An arginine stood on one helix of the target, where its long stem offered a surface for hydrophobic side chains and its charged tip a partner for an acid. The target was an SDR family NAD(P)-dependent oxidoreductase from Alphaproteobacteria, possibly just one domain of it, and the binder was a 66-residue miniprotein. All structures and outcomes here were computed, and none was measured in an assay.

Target sequence: MKDFSGKIAVVTGGGSGIGRALVQALTSEGCSVAMCDIREADMLETVRIAEKTAVQGVKITTFVADVAQEKETLAFRDHTGEQHETDHVHLLFNNAGIGGGGSMINTP

Starting binder: IEEFVRDLLKLVLEVAERVEEGERPSIVVDVGSENLPPGERVRLTVVIKEELPLDEMARQILRHAQ

Co-folded model of the target and the binder:
């Protein structure tokens, strides 16, 4: 993989903070993104931001899930495959954390 | 935040070039800083594969959440 163009990434916790920034940056580089978060409104704001800079042809999808709940993670898996018409992805950004779900944390 | 993400994506591409040869398929970054209370750290894990099957993706998501 030499660039993000034409790739598919999954971002957990895409509705805020680092996850939101990841979705915007990936889609501006030509990467399609499937994101999940516990709050739909937060993800819709991320979509609104990312669409302004997304490369033509990039797909951005949202799914409401608490990834600590197995059934919800499996449903997110299925939704991702259906919406992006794929049986695999290229990148997984695990950003949603234990006890910190949806919180924004800066990193050095 | 934007600079951290930019630097992270550069690192992702460097690692991804090596994955086809069986090298490190993931990057773990512990998100914490002196600007945060000690108990408010978040771990960011990046899994990089040429083809990451959806079942394995789900397993990695569940593992991270535990």
């Amino acid at each position: 993989m030499k660039d993000f163009s034409g790739k598919i990434a999954v971002v957990t916790g895409g509705g805020s903070g680092i996850g939101r920034a990841l979705v915007q940056a990936l889609t501006s580089e030509g990467c399609s993104v499937a994101m999940c978060d516990i709050r739909e409104a937060d993800m819709l704001e991320t979509v609104r931001i990312a669409e302004k800079t997304a490369v033509q042809g990039v797909k951005i999808t949202t799914f409401v899930a608490d990834v600590a709940q197995e059934k919800e993670t499996l449903a997110f898996r299925d939704h991702t495959g259906e919406q992006h018409e794929t049986d695999h992805v290229h990148l997984l950004f695990n950003n949603a954390g234990i006890g910190g779900g949806g919180s924004m944390i800066n990193t050095p | 935040i934007e600079e951290f993400v930019r630097d992270l994506l550069k690192l992702v591409l460097e690692v991804a070039e090596r994955v086809e040869e069986g090298e490190r398929p993931s990057i773990v970054v512990d998100v914490g800083s002196e600007n945060l209370p000690p108990g408010e750290r978040v771990r960011l894990t990046v899994v990089i594969k040429e083809e990451l099957p959806l079942d394995e993706m789900a397993r990695q998501i569940l593992r991270h959440a535990q």

That arginine, target R77, formed a salt bridge with D55 in the binder's second helix. The binder's second strand and the loop after it ran along target H90 to N94, joined by backbone hydrogen bonds, while its first helix covered target F4, I18, A21, L22, A25 and L26. A script chose the substitutions, and each variant was compared with the incumbent, the best design up to that point.

## I61V

Binder I61, in the second helix, lay against target T12, V67, T73, F76 and L92. Shortening it to valine was predicted to be neutral, and the starting design remained the incumbent. V61 lost F76 but kept the rest, while binder M57 lost touch with target V89. Reaching F76 was apparently not essential.

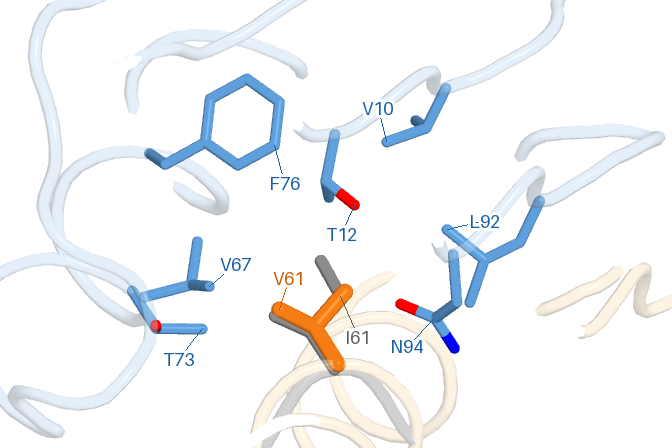
I61V, with the old side chain in gray, the new one in orange and target residues, including T12, V67, T73, F76 and L92, in blue. These views use one predicted model apiece and draw its polar contacts as dashes; the text counts only contacts that most of the models share.

## I61R

The next variant put arginine in place of I61, in the same largely hydrophobic pocket. The predicted loss was large, and it was discarded. R61 touched only target V67 and T73, the binder changed position, and its Q60 and H64 lost their hydrogen bonds to target N94. A long, charged side chain probably could not be accommodated among these uncharged residues.

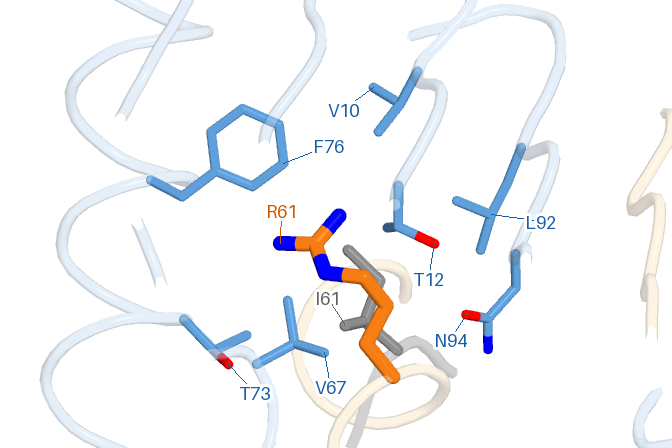
I61R beside target T12, V67, T73, F76, L92 and N94.

## A58N

Binder A58, also in the second helix, rested against target R77. With asparagine there, predicted affinity held steady and the incumbent stayed. N58 kept R77 and made hydrogen bonds to target T73 and the backbone of L74. Such bonds may only repay the cost of taking a polar group out of water.

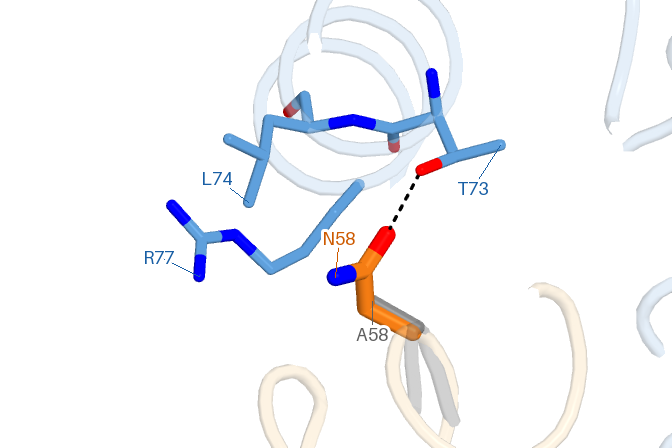
A58N with target T73, L74 and R77.

## I48S

This substitution placed serine in the second strand, where binder I48 touched target L91. The predicted effect was neutral, so it was not kept. S48 had no lasting partner, and the binder settled differently: its residues 44 to 46 lost contacts, while its V29 paired with the backbone of target L92. The new contacts may have offset the old, making this a poor test of I48 itself.

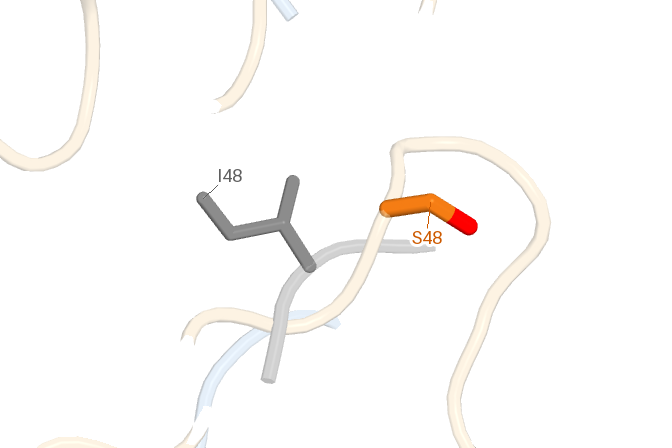
I48S, with the old binder laid onto the new pose and no target residue near enough to draw.

## D30E

Binder D30, in the first strand, had no consistent contact with the target. Lengthening it to glutamate left predicted affinity about where it was, and the incumbent stood. E30 made a backbone hydrogen bond with target M104, which did not involve the longer side chain and brought no evident benefit.

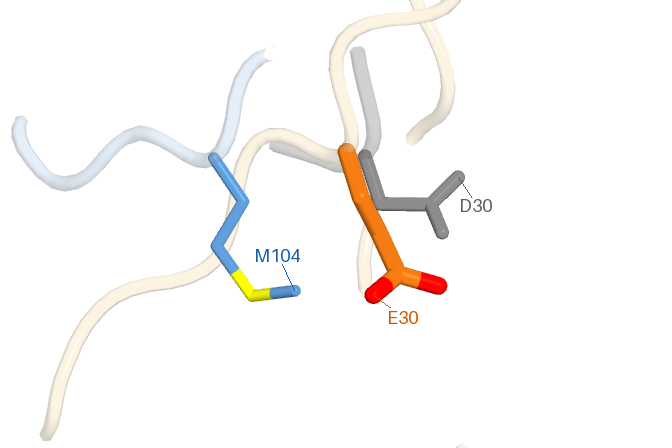
D30E near target M104.

## T45Y

Binder T45, in the second strand, paired with target N94 through the backbone. Tyrosine was predicted to be neutral here and was not adopted. Y45 preserved the pairing, although binder H64 lost its bond to the N94 backbone. The ring found no steady partner, which may be why it added nothing.

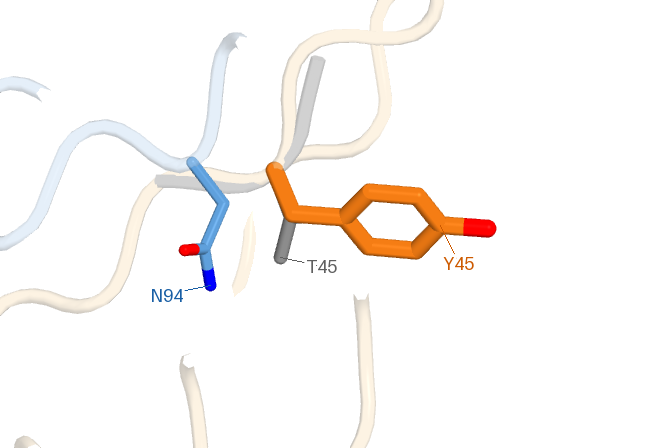
T45Y beside target N94.

## L13Y/I61L

This variant changed binder L13, which met target D3 and F4 from the first helix, along with the pocket residue I61. Predicted affinity fell, and the pair was dropped. Y13 touched target K2 instead of D3 and F4, and L61 lost V67 while keeping its other neighbours. Either loss could have mattered, and new contacts elsewhere, including binder L52 and Q60 with target L92, did not make up the difference.

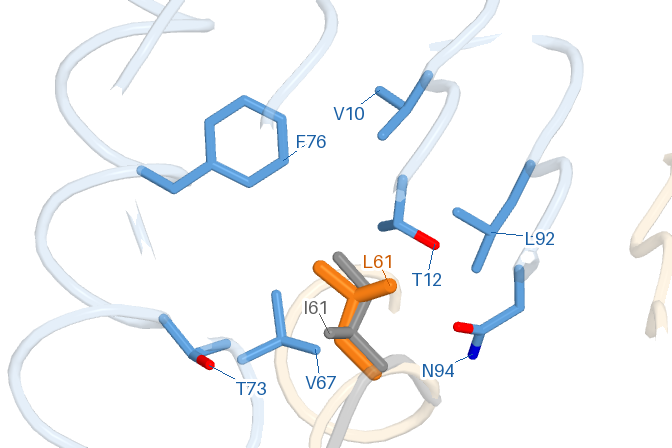
I61L among target T12, V67, T73, F76 and L92.

## T45V/I61T

Here valine replaced binder T45, the backbone partner of target N94, and threonine replaced I61 in the pocket. Together they were predicted to be neutral, leaving the incumbent in place. V45 kept the strand pairing. T61 gave up target T12, F76 and L92 but hydrogen-bonded to N94, perhaps trading lost packing for a polar contact.

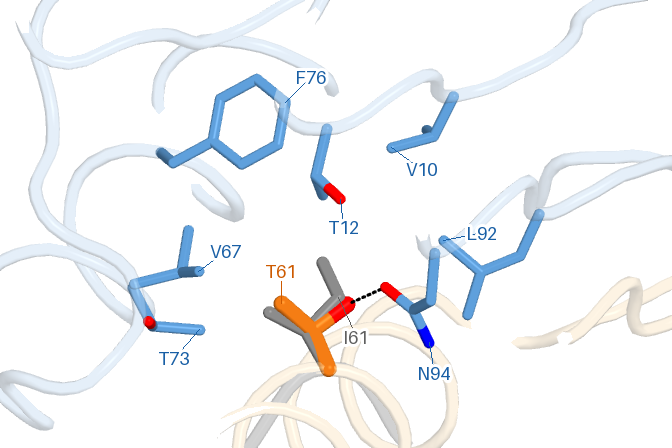
I61T, from the T45V/I61T variant, with target T12, V67, T73, F76, L92 and N94.

## L9I

Binder L9 reached from the first helix to target F4, A25, L26 and F93. Its isomer isoleucine brought no clear predicted change and was not retained. I9 held on to F4 and A25 but lost L26 and F93. A side chain of the same size and hydrophobicity seemed to cover enough of the patch.

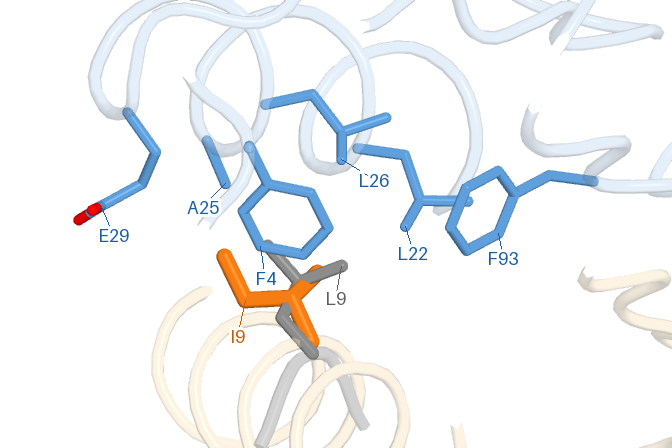
L9I facing target F4, A25, L26 and F93.

## L54I/L62F

Both substitutions fell in the second helix, where binder L54 touched target R77, D87 and H88, and binder L62 touched E70 and T73. The pair was expected neither to enhance nor to reduce affinity, and the incumbent stayed. I54 reproduced the old contacts, including a backbone bond to D87. F62 left T73 and lay along target A68, Q69 and E70, suggesting room for a ring but little reward.

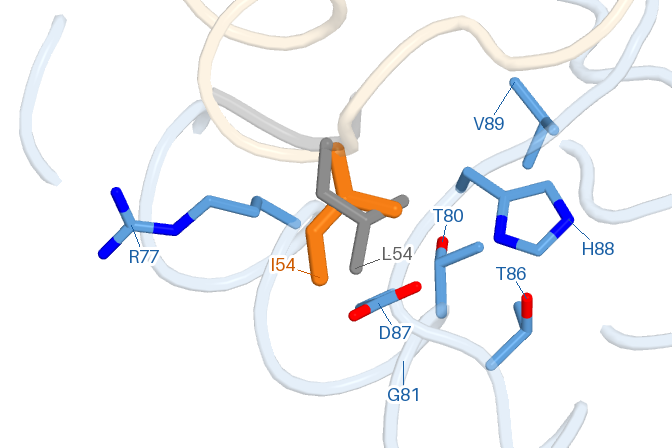
L54I with target R77, D87, H88 and V89.

## D30S

Serine was tried at binder D30, which lacked a regular partner on the target. The substitution was predicted to be neutral and was set aside. S30 likewise found no partner. Since neither lengthening the acid nor removing it mattered, this side chain probably contributed little.

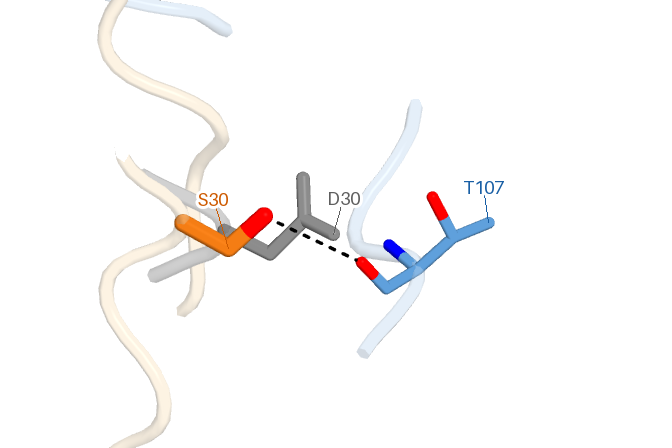
D30S near target T107.

## I61T

Threonine now came alone to binder I61, the neighbour of target T12, V67, T73, F76 and L92. Predicted affinity was essentially unchanged, and isoleucine stayed. T61 again touched V67 and T73 and bonded to target N94. Like valine, threonine is compact, branched and uncharged, which may explain why the pocket tolerated both but not arginine.

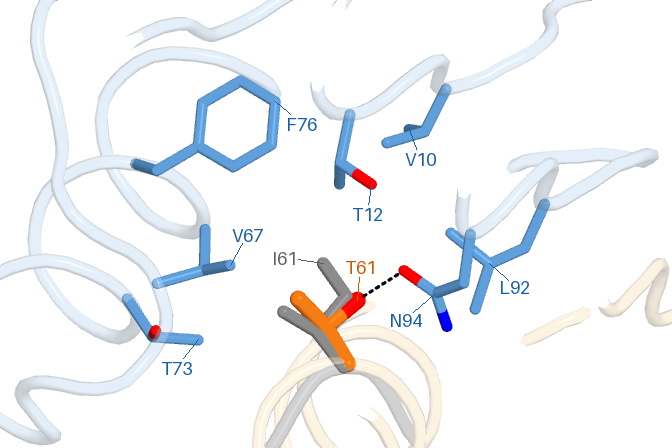
I61T alone, beside target T12, V67, T73, F76, L92 and N94.

## V31A/L62V

This variant trimmed binder V31, which touched target I18 from the first strand, and binder L62, which touched target E70 and T73. The predicted effect was neutral, so neither was carried forward. A31 lost I18, whereas V62 kept both neighbours. Binder I1 and F4 also covered I18, possibly making the V31 contact redundant.

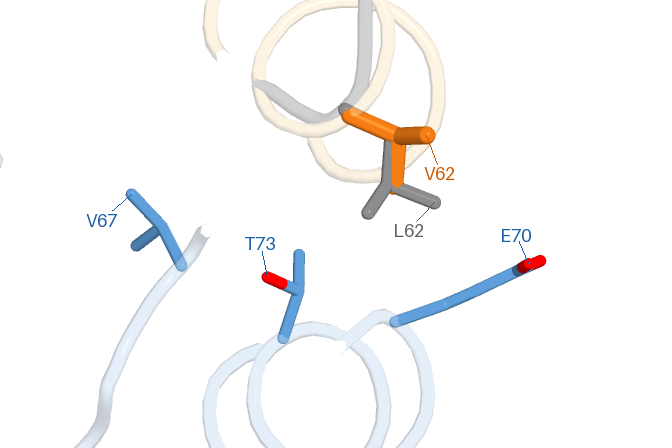
L62V with target V67, E70 and T73.

## F4Q/E17D

In the first helix, binder F4 lay against target I18, and binder E17 only grazed target M1. Changing them to glutamine and aspartate gave neither a predicted gain nor a loss, and the incumbent stood. Q4 lost I18, and D17 remained marginal. Once more, an individual contact with I18 appeared dispensable.

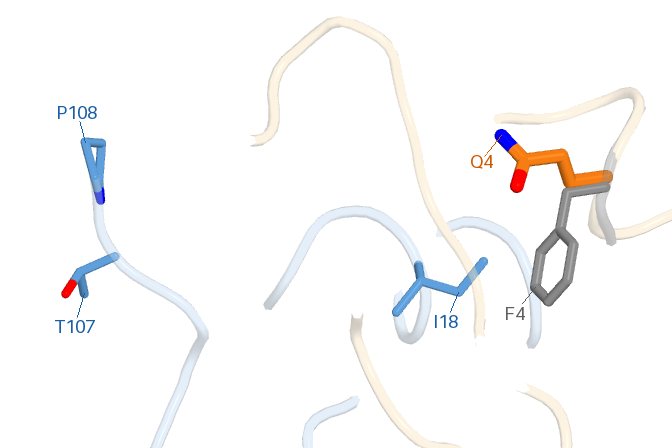
F4Q near target I18, T107 and P108.

## E17I

Isoleucine next replaced binder E17, at the fringe of target M1. This was predicted to be neutral and was not kept. I17 made no persistent contact, so the added hydrophobic surface presumably had nothing to bury itself against.

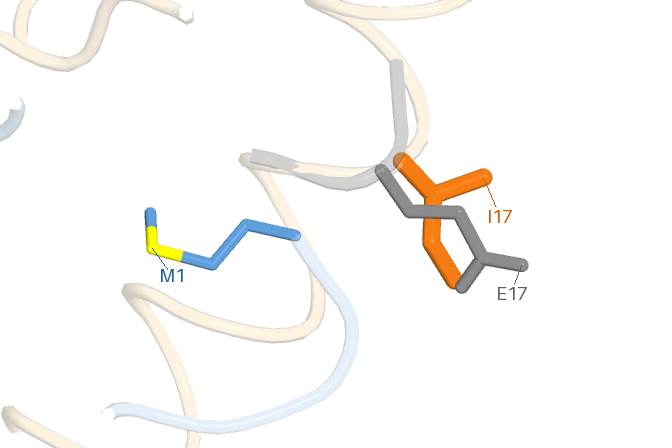
E17I near target M1.

## T45Q/E51R

Binder T45 paired with the backbone of target N94, and binder E51, in the loop after the second strand, touched target H88. Substituting glutamine and arginine produced a predicted gain, and this variant became the incumbent.

Q45 kept the backbone pairing and added a side-chain hydrogen bond to N94. R51 stayed against H88 and formed a salt bridge with target D87, putting a positive charge where a negative one had been near that acid. Binder L13 also picked up target M1. Both new polar interactions are plausible causes, but neither substitution was tested alone.

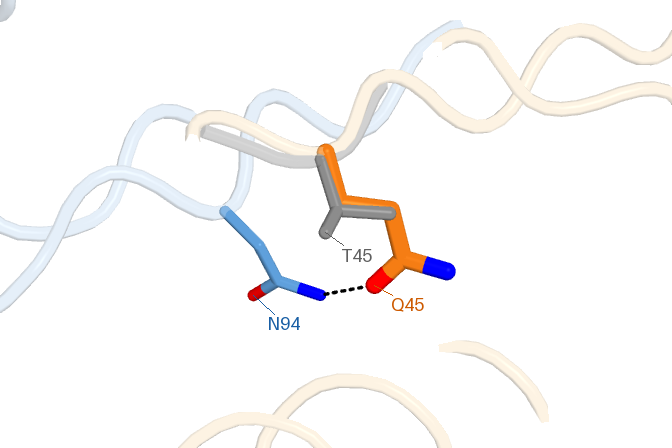
T45Q beside target N94.

## K49S

On the T45Q/E51R incumbent, serine replaced binder K49, a loop residue whose backbone bonded to target H90. Predicted affinity rose, and K49S joined the substitutions carried forward.

S49 kept the same backbone bond. Its neighbour, binder E50, gained a hydrogen bond to the backbone of target M1, while binder L13 lost M1. The smaller residue may have let the loop settle more favorably, though the contacts at position 49 do not themselves explain the result.

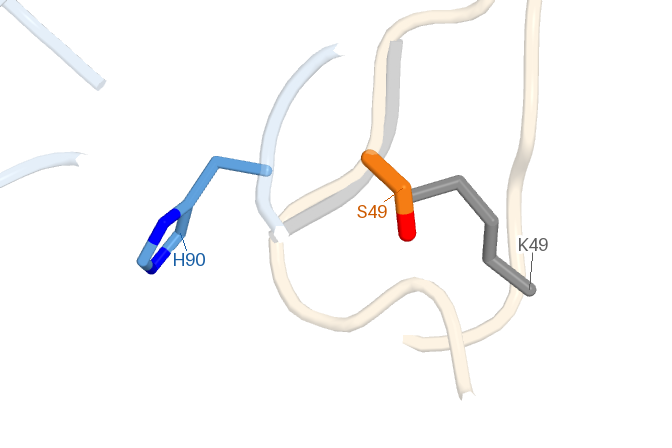
K49S beside target H90.

## L13I/Q45Y

This variant altered binder L13, against target D3 and F4, and binder Q45, bonded to target N94 through both backbone and side chain. The predicted effect was negative, so T45Q/K49S/E51R remained the incumbent.

I13 kept its neighbours and added target K2. Y45 retained only the backbone bond, and binder H64 stopped resting against N94. Tyrosine had been neutral in place of threonine, so giving up the glutamine's bond is a reasonable suspect. However, both variants that changed L13 carried a predicted loss, and the blame cannot be assigned.

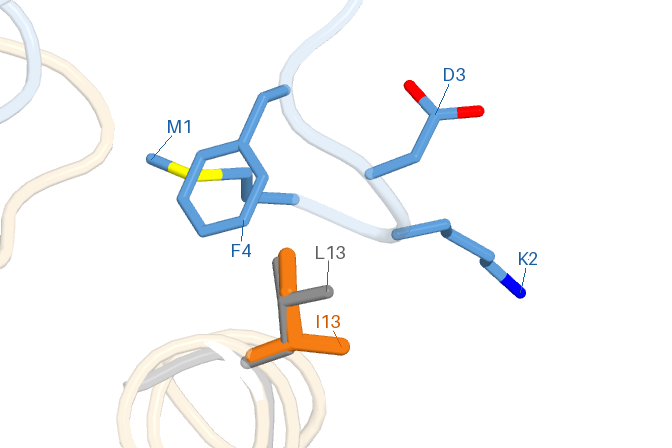
L13I with target M1, K2, D3 and F4.

## L9A

Alanine was substituted for binder L9, which spanned target F4, A25, L26 and F93. The change was predicted to be deleterious and was rejected. A9 reached only F4. Isoleucine had lost L26 and F93 without penalty, so the likely problem was the further loss of A25 and of hydrophobic bulk, since a lone methyl group leaves much of the space unfilled.

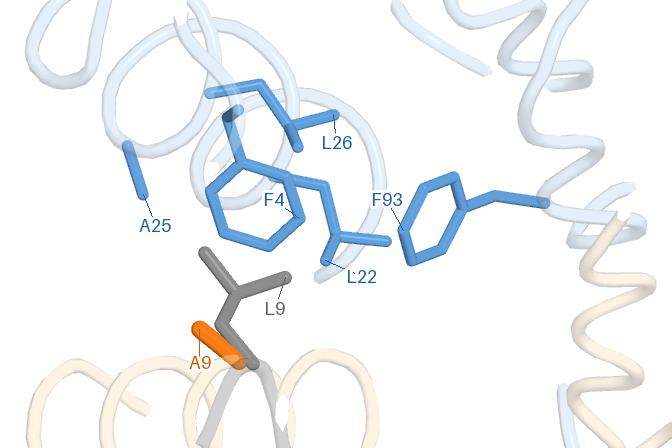
L9A facing target F4, L22, A25, L26 and F93.

## What the target wants

The best design overall carried T45Q/K49S/E51R. It showed a large predicted gain over the start, and its interface was modelled with confidence.

Final binder: IEEFVRDLLKLVLEVAERVEEGERPSIVVDVGSENLPPGERVRLQVVISERLPLDEMARQILRHAQ

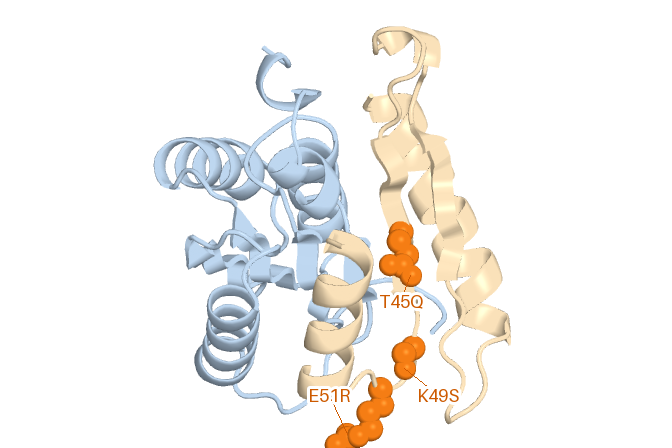
The final complex, with the target in pale blue, the binder in pale orange and the side chains that differ from the start as orange spheres.

The predictions favored a binder that paired its backbone with target V89, H90, L92 and N94 and set hydrophobic helix faces on either side. Binder position 9 needed a sizeable hydrophobe against target F4 and A25, with leucine or isoleucine serving. Position 61 suited a compact, uncharged side chain near target V67 and T73: isoleucine, valine or threonine. Leucine remained the safest choice at 13, although it was never changed alone. Around target R77, the final design kept binder L54, M57, A58 and the D55 salt bridge, though M57 and D55 went untested.

The predicted gains came along the paired strand and its loop. They favored serine at binder position 49, and the combination of glutamine at 45, bonding to target N94, with arginine at 51, pairing with target D87. The substitutions tried at binder positions 4, 17, 30, 31, 58 and 62 made little predicted difference, even when they added contacts. The clearest things to avoid, by these predictions, were a long, charged side chain at 61 and one as small as alanine at 9.